A helical minibinder against an SgcJ/EcaC family oxidoreductase

The binder covered a mixed surface of helix, strand and loop on its target, an SgcJ/EcaC family oxidoreductase from Actinomycetes. Hydrophobic side chains, including a tryptophan, lay there among charged ones. All structures and binding effects described here were computed rather than measured.

Target sequence: MNDTVENFLARITQAWNNADAAAYAREFTEDATYVIFLGDALRGREEIERTHHDVLTKWQRGTKLVVEPVAVTELDRDVATVLTVGGIGADEPIEHDKFQTFTLVRRDGRWRCAAFQNTEMSDRAKRMSHS

Starting binder, 71 residues: NRLREFLRRARRLFRRARRLARDFIDEVREIRRNAKSPADAAREIRISFLFMFEGFRFNRRRLRRLIREYL

Modelled complex:
């Protein structure tokens, strides 16, 4: 209906910046897959929520998330892929040192992520992105 | 004075690193109490370590920037 990919990206960013793991996890489908940039994976909304509770309150407490769209590809009316660049940090400027791919589905008028991949940029890519 | 500000900011970064380590130790204890099996505990500890390690990397980058700005 009226939900957009931009609205989805804003909601996950706001959830992170508010340290709200439940709100963050709600943006994923119940059986979503979530690949951590260090090569491990989470399975399902419940695990995403539980893990991100600790991330947002302990491991990466006080950080802000920045996610900038690079490409949006609509595969179908209610299916899209999104490539973003971004990162986390507590001090400005926040380094954009990772690429993310989101596989989004829209159900009941709301975009949610069914599969997420986070990948750290190579040293060469980081140097080129700082210009 | 530049030195006083540098030391103040460096101490804050050191305190953050100490908190991360303490929180990780506490997390390992909690995981061992609650896990259904040794394999589940190991997986949960590994995932927690990876996120904690990223927190240390972030803190290290901030320290590097602080040193560069001071010099």
């Amino acid at each position: 209906m009226n939900d957009t990919v931009e609205n989805f990206l804003a909601r996950i960013t706001q959830a992170w910046n508010n340290a709200d793991a439940a709100a963050y996890a709600r943006e994923f489908t119940e059986d979503a897959t979530y690949v951590i940039f260090l090569g491990d994976a989470l399975r399902g909304r419940e695990e995403i929520e539980r893990t991100h509770h600790d991330v947002l309150t302990k491991w990466q407490r006080g950080t802000k998330l920045v996610v900038e769209p690079v490409a949006v590809t609509e595969l179908d009316r209610d299916v899209a892929t999104v490539l973003t660049v971004g990162g986390i940090g507590a001090d400005e400027p926040i380094e954009h040192d990772k690429f993310q791919t989101f596989t989004l589905v829209r159900r009941d008028g709301r975009w949610r992520c069914a599969a997420f991949q986070n990948t750290e940029m190579s040293d060469r890519a980081k140097r080129m992105s700082h210009s | 004075n530049r030195l006083r500000e540098f030391l103040r900011r460096a101490r804050r970064l050191f305190r953050r690193a100490r908190r991360l380590a303490r929180d990780f130790i506490d997390e390992v204890r909690e995981i061992r109490r609650n896990a259904k099996s040794p394999a589940d505990a190991a997986r949960e500890i590994r995932i927690s370590f990876l996120f904690m390690f990223e927190g240390f990397r972030f803190n290290r980058r901030r320290l590097r920037r602080l040193i560069r700005e001071y010099l």

The binder's first helix lay against target Trp59, while its second reached from target Leu42 to the loop carrying Asp91. Each mutant was made from, and compared with, the best design so far, called the working design.

R65N left predicted affinity about the same. Binder Arg65, in the second helix, had formed a salt bridge with target Asp91, whereas asparagine found no lasting partner. That bridge apparently contributed little, and the working design stayed as it was.

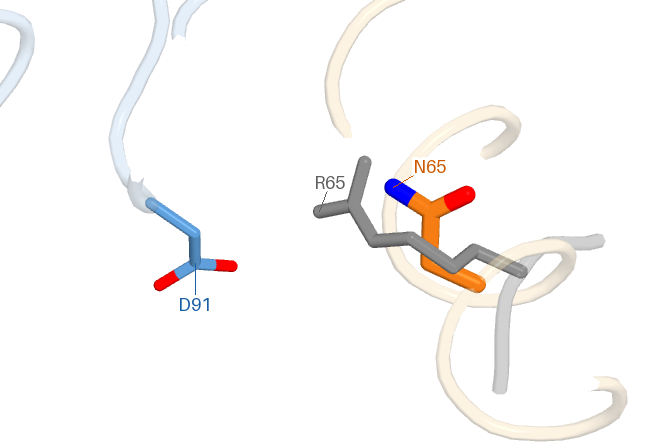
R65N near target Asp91, with the old side chain gray, the new one orange and target residues blue. Here and below, any dashes link polar atoms that lie close in one sampled model; some don't hold up in repeat predictions, and the text doesn't count them.

M52F raised predicted affinity and was kept. Both side chains at this second-helix position rested against target Trp59, but a rigid aromatic ring may fit the indole better than flexible methionine. Binder Arg57 also gained contact with target Phe37.

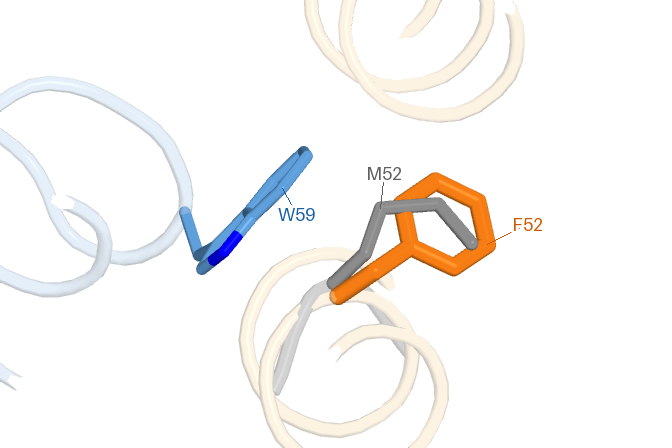
M52F beside target Trp59.

With E27T, the binder was more likely to bind, by the model, and the replacement was carried forward. In the first helix, threonine kept the contact with target Trp59 and exchanged a salt bridge to target Lys58 for a hydrogen bond. Removing glutamate's negative charge from beside target Asp54 plausibly helped.

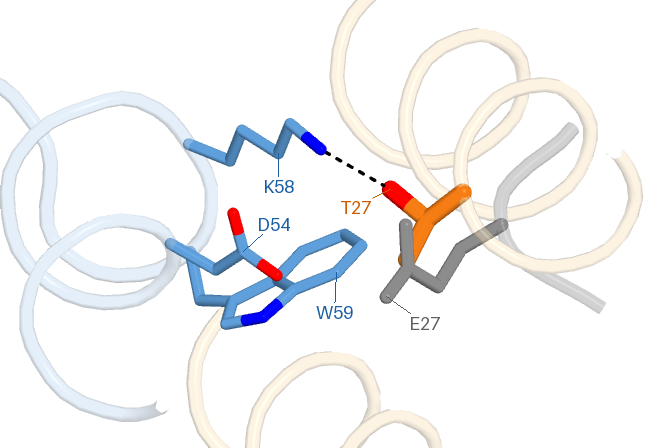
E27T with target Asp54, Lys58 and Trp59.

L20F+E44Q lowered predicted affinity and was dropped. Binder Phe20 met target Trp59 as leucine had, and Gln44, in the second helix, gained a hydrogen bond and closer contact with target Arg50. These contacts did not explain the loss.

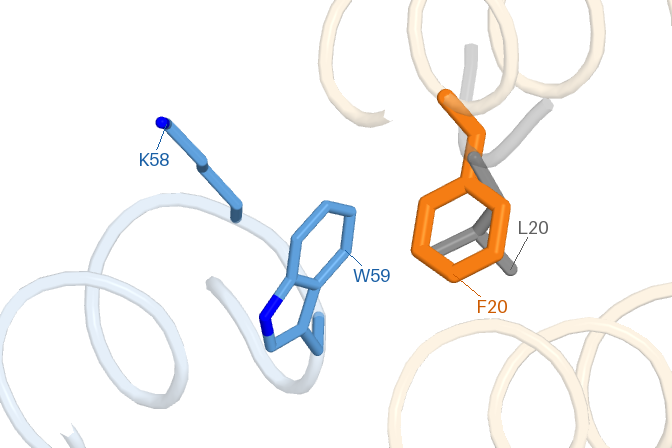
L20F with target Lys58 and Trp59.

The R16M+F52I mutant was less likely to bind, by the model, and was set aside. Neither residue at binder position 16, in the first helix, held a stable contact. Ile52 still touched target Trp59, so losing the aromatic ring was a plausible, though unisolated, cause.

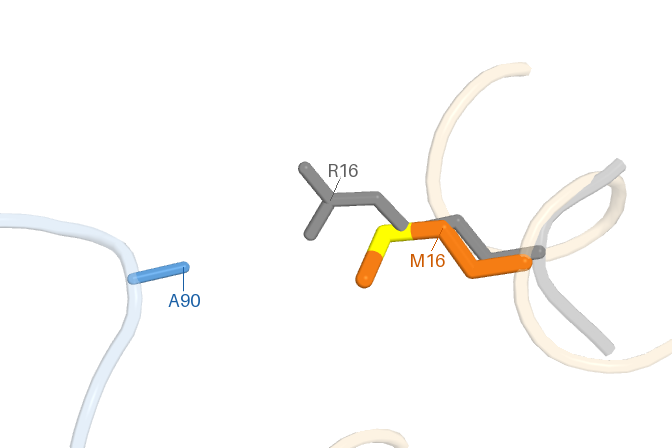
R16M with target Ala90.

For D23G+F24M, predicted affinity was lower, and the pair was discarded. Binder Asp23 had leaned on target Lys58 and Trp59, but glycine only grazed Trp59, while Met24 preserved phenylalanine's contact with it. Thinner packing, or glycine's tendency to loosen helices, could have been responsible.

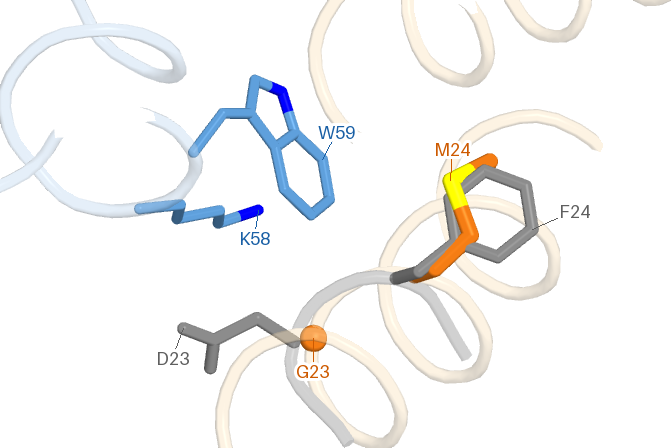
D23G+F24M with target Lys58 and Trp59.

E44R+S48T gave higher predicted affinity and became the working design. Binder Thr48, in the second helix, settled against target Trp59, which serine had only brushed. Arg44 lay against target Arg50 despite their shared charge. Threonine's extra methyl group offered a reasonable explanation, but neither replacement was tested alone.

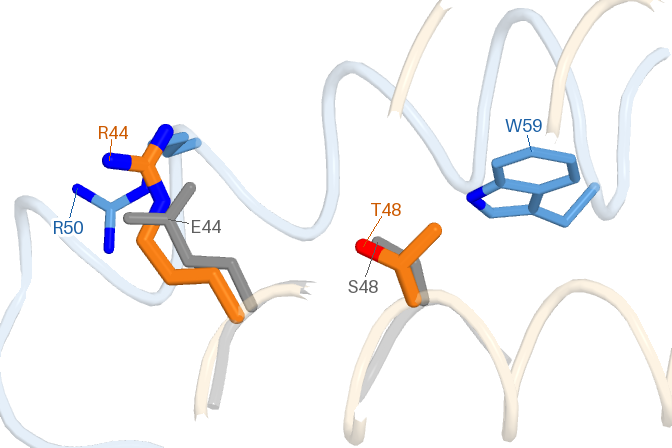
E44R+S48T with target Arg50 and Trp59.

L7R+F58V made binding more likely, by the model, and both were retained. Binder position 7, in the first helix, stayed out of the interface. In the second, Phe58 had covered target Thr63, Gly89 and Ala90, whereas valine met Ile88. Binder Phe51 gained a backbone hydrogen bond to target Gln60, and binder Glu54 also reached Gln60, suggesting that the smaller side chain let the helix reseat.

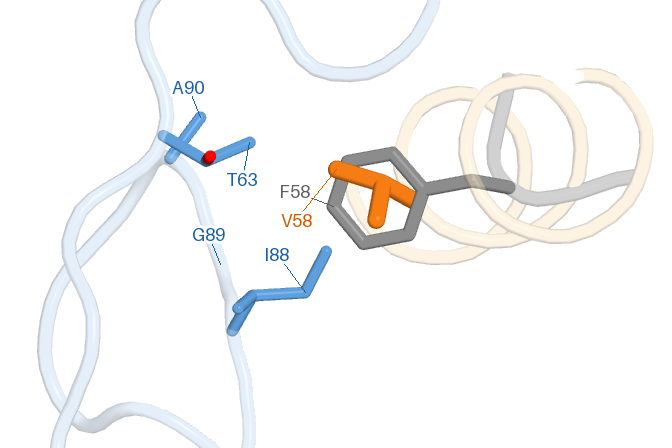
F58V with target Thr63, Ile88, Gly89 and Ala90.

Predicted affinity fell with R57H+R65W, which was not kept. Binder Arg57, in the second helix, had bridged to target Glu120, and histidine found no partner. Trp65 traded arginine's hydrogen bond to the target Glu92 backbone for packing against Glu92 and Pro93. The contacts with target Gln60 also disappeared.

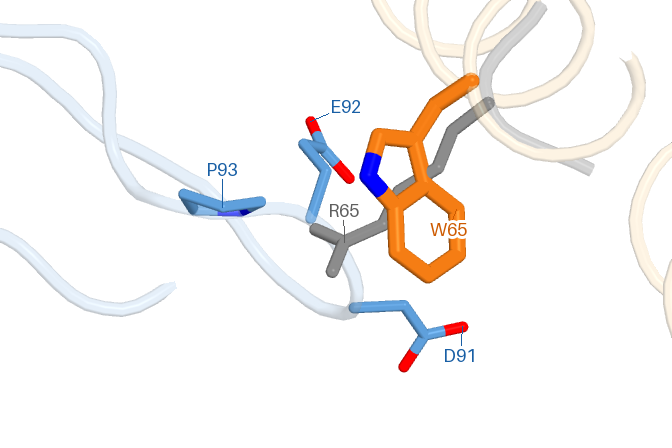
R65W with target Asp91, Glu92 and Pro93.

R16L+R46Y made the binder much less likely to bind, by the model, and was rejected. Binder Arg16 by now donated a hydrogen bond to the target Lys58 backbone, which leucine's side chain could not do. In the second helix, Tyr46 scarcely reached target Asp40, arginine's salt-bridge partner. Either loss could have mattered.

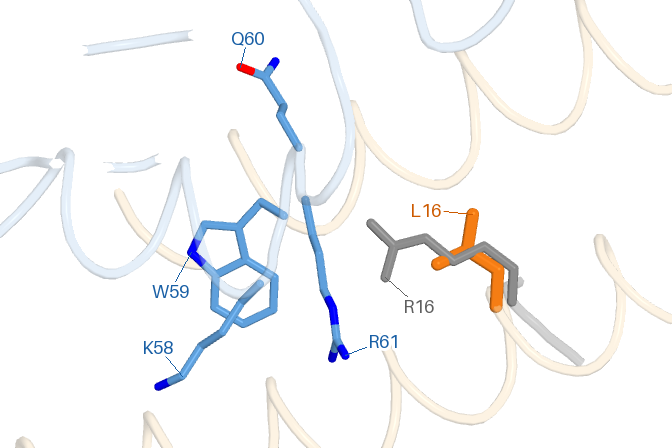
R16L with target Lys58, Trp59, Gln60 and Arg61.

R57P+R65Q lowered predicted affinity sharply and was abandoned. The binder lost its links from these positions to target Glu120 and Glu92, along with its Gln60 contacts. Proline lacks the backbone hydrogen that a helix needs, so it may also have distorted the second helix.

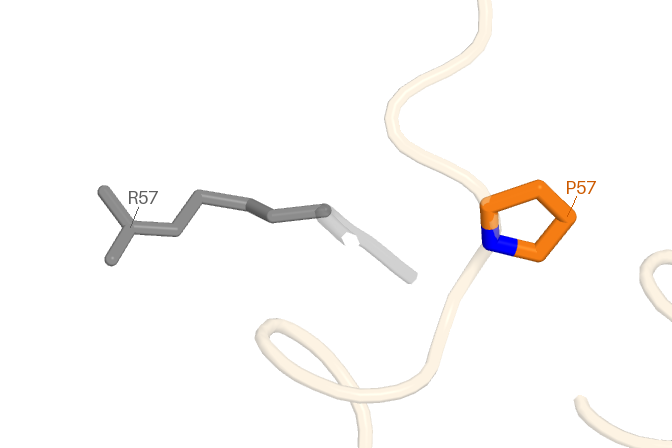
R57P, with the old binder laid onto the new pose and no target residue close enough to be drawn.

After R62Q, predicted affinity was essentially unchanged, as was the working design. Glutamine kept this second-helix position against target Ala90 and Asp91 but lost the salt bridge to Asp91. Binder Arg65 took up that bridge, perhaps compensating.

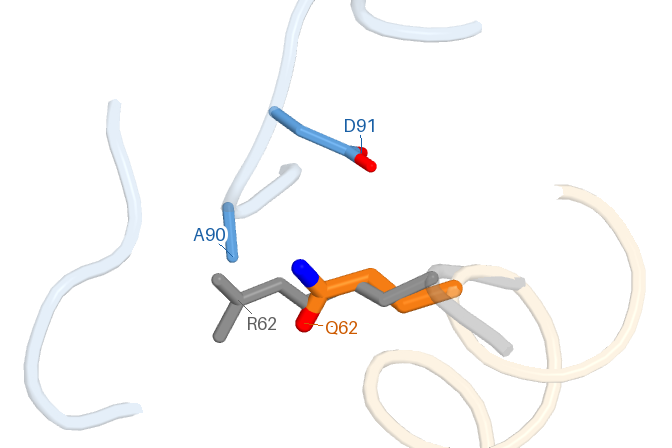
R62Q with target Ala90 and Asp91.

R57Q+R62T was less likely to bind, by the model, and went no further. Binder Gln57 gave up the bridge to target Glu120, and the short Thr62 lost Ala90 and hardly reached Asp91 on the target. Every mutant replacing Arg57 had fared worse, though always with a second replacement present.

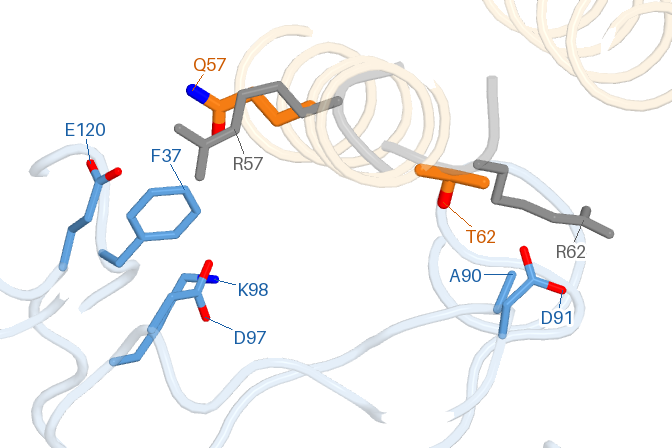
R57Q+R62T with target Phe37, Ala90, Asp91, Asp97, Lys98 and Glu120.

R19E+D26A raised predicted affinity and was adopted. In the first helix, binder Arg19 had lacked a steady partner, while glutamate formed a salt bridge with target Arg61. Position 26 made no lasting contact either way. The charge reversal probably helped, although alanine might also have stabilized the helix.

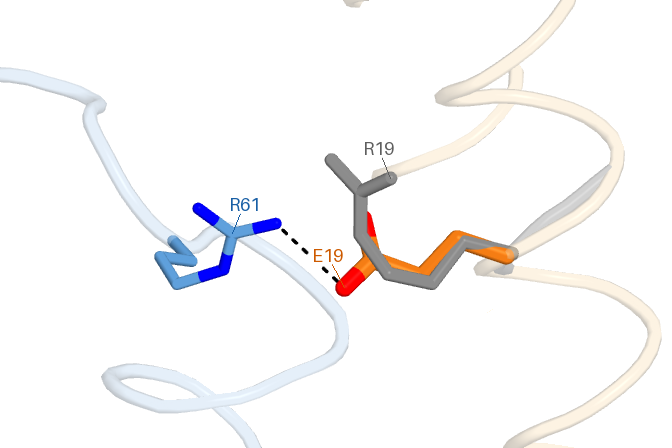
R19E beside target Arg61.

With E54K, predicted affinity was far lower, so glutamate stayed. Binder Glu54, in the second helix, had touched target Phe37 and Gln60 and bridged to Lys98. Lysine kept Phe37 but set a positive charge beside Lys98, probably turning attraction into repulsion. The binder's contacts with target Ile88 vanished too.

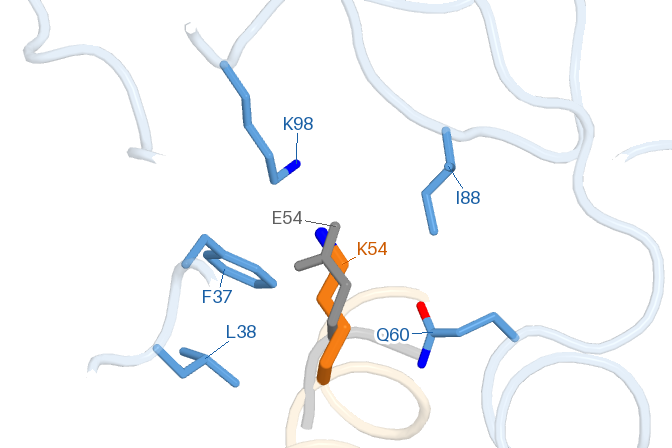
E54K with target Phe37, Leu38, Gln60, Ile88 and Lys98.

The R16Y+I47K mutant was far less likely to bind, by the model, and was discarded. Binder Tyr16 swapped hydrogen bonds to the target Lys58 and Trp59 backbone for one to the Arg61 backbone. Binder Ile47, in the second helix, had rested on target Asp40 and Leu42; lysine instead paired with target Glu47. Binder Arg43 lost its own bonds to target Glu47 and Ala41, so the new bridge may have displaced better interactions.

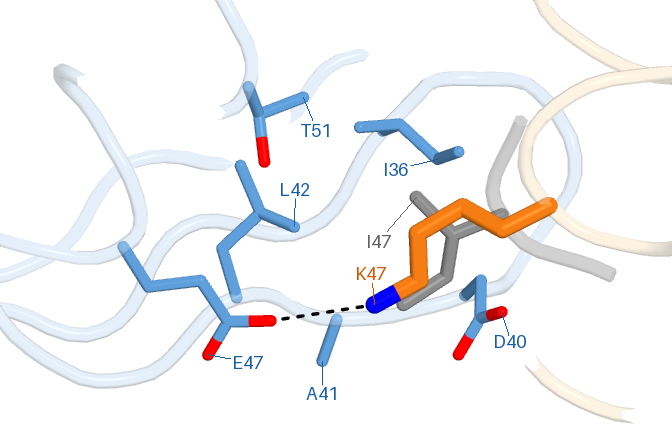
I47K with target Ile36, Asp40, Ala41, Leu42, Glu47 and Thr51.

T27I lowered predicted affinity and was not retained. Both binder side chains touched target Trp59, and the contacts offered no clear explanation. A small polar residue may simply suit this spot near target Asp54 and Lys58.

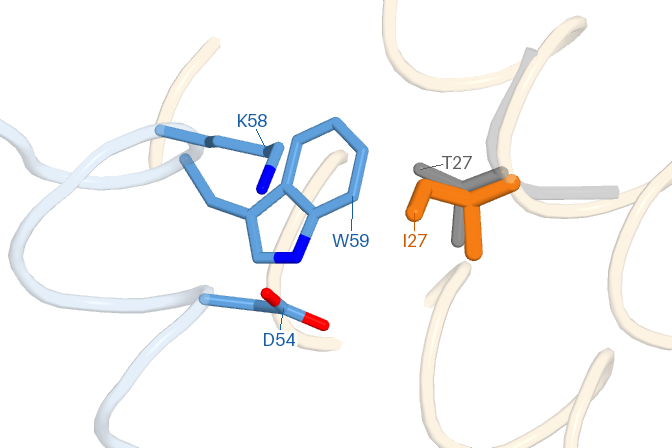
T27I with target Asp54, Lys58 and Trp59.

R65A left the binder about as likely to bind, by the model, and the working design stood. Alanine lost the hydrogen bond to the target Glu92 backbone, and binder Arg61 lost its bond to the target Ile88 backbone. As with asparagine, the result suggested that Arg65 was dispensable.

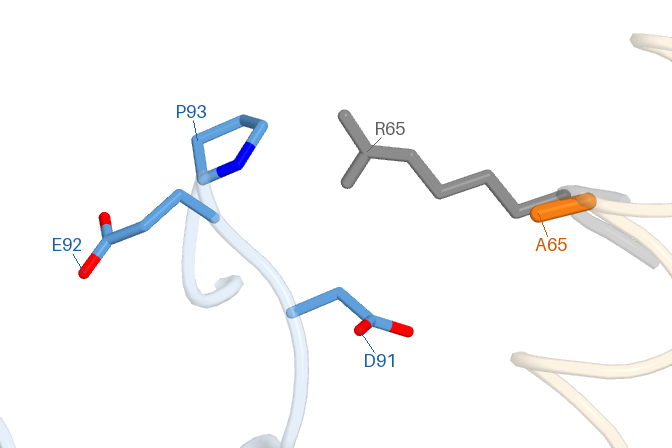
R65A with target Asp91, Glu92 and Pro93.

The best design overall carried L7R+R19E+D26A+E27T+E44R+S48T+M52F+F58V. Its predicted affinity was far higher than that of the starting binder, and its interface was modelled with confidence.

Final binder: NRLREFRRRARRLFRRARELARDFIATVREIRRNAKSPADAARRIRITFLFFFEGFRVNRRRLRRLIREYL

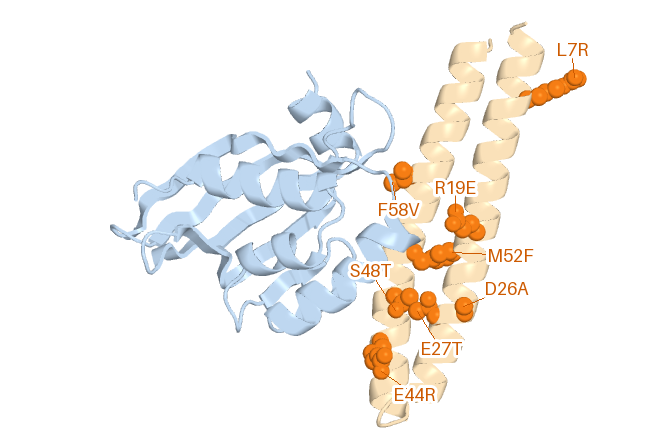
The final complex, with the target pale blue, the binder pale orange and side chains that differ from the start as orange spheres.

The predictions favored a binder that surrounded target Trp59 with Leu20, Asp23, Phe24, Thr27, Thr48, Phe51 and Phe52. An aromatic ring suited binder position 52, and threonine outdid both glutamate and isoleucine at 27. Along the second helix, the preferred design placed hydrophobic Ile47, Leu50, Phe51 and a compact Val58 against target Leu42, Leu38, Ile36 and Ile88, respectively.

Around this core, the predictions favored complementary charges, most clearly binder Glu54 facing target Lys98. Support for binder Glu19, Arg46 and Arg57, facing target Arg61, Asp40 and Glu120, came from paired replacements, as did support for Arg16 against the target backbone. Binder position 65 tolerated asparagine or alanine, and 62 tolerated glutamine. The predictions argued against lysine at binder position 54 and, less directly, against lysine at 47, glycine at 23 and proline at 57.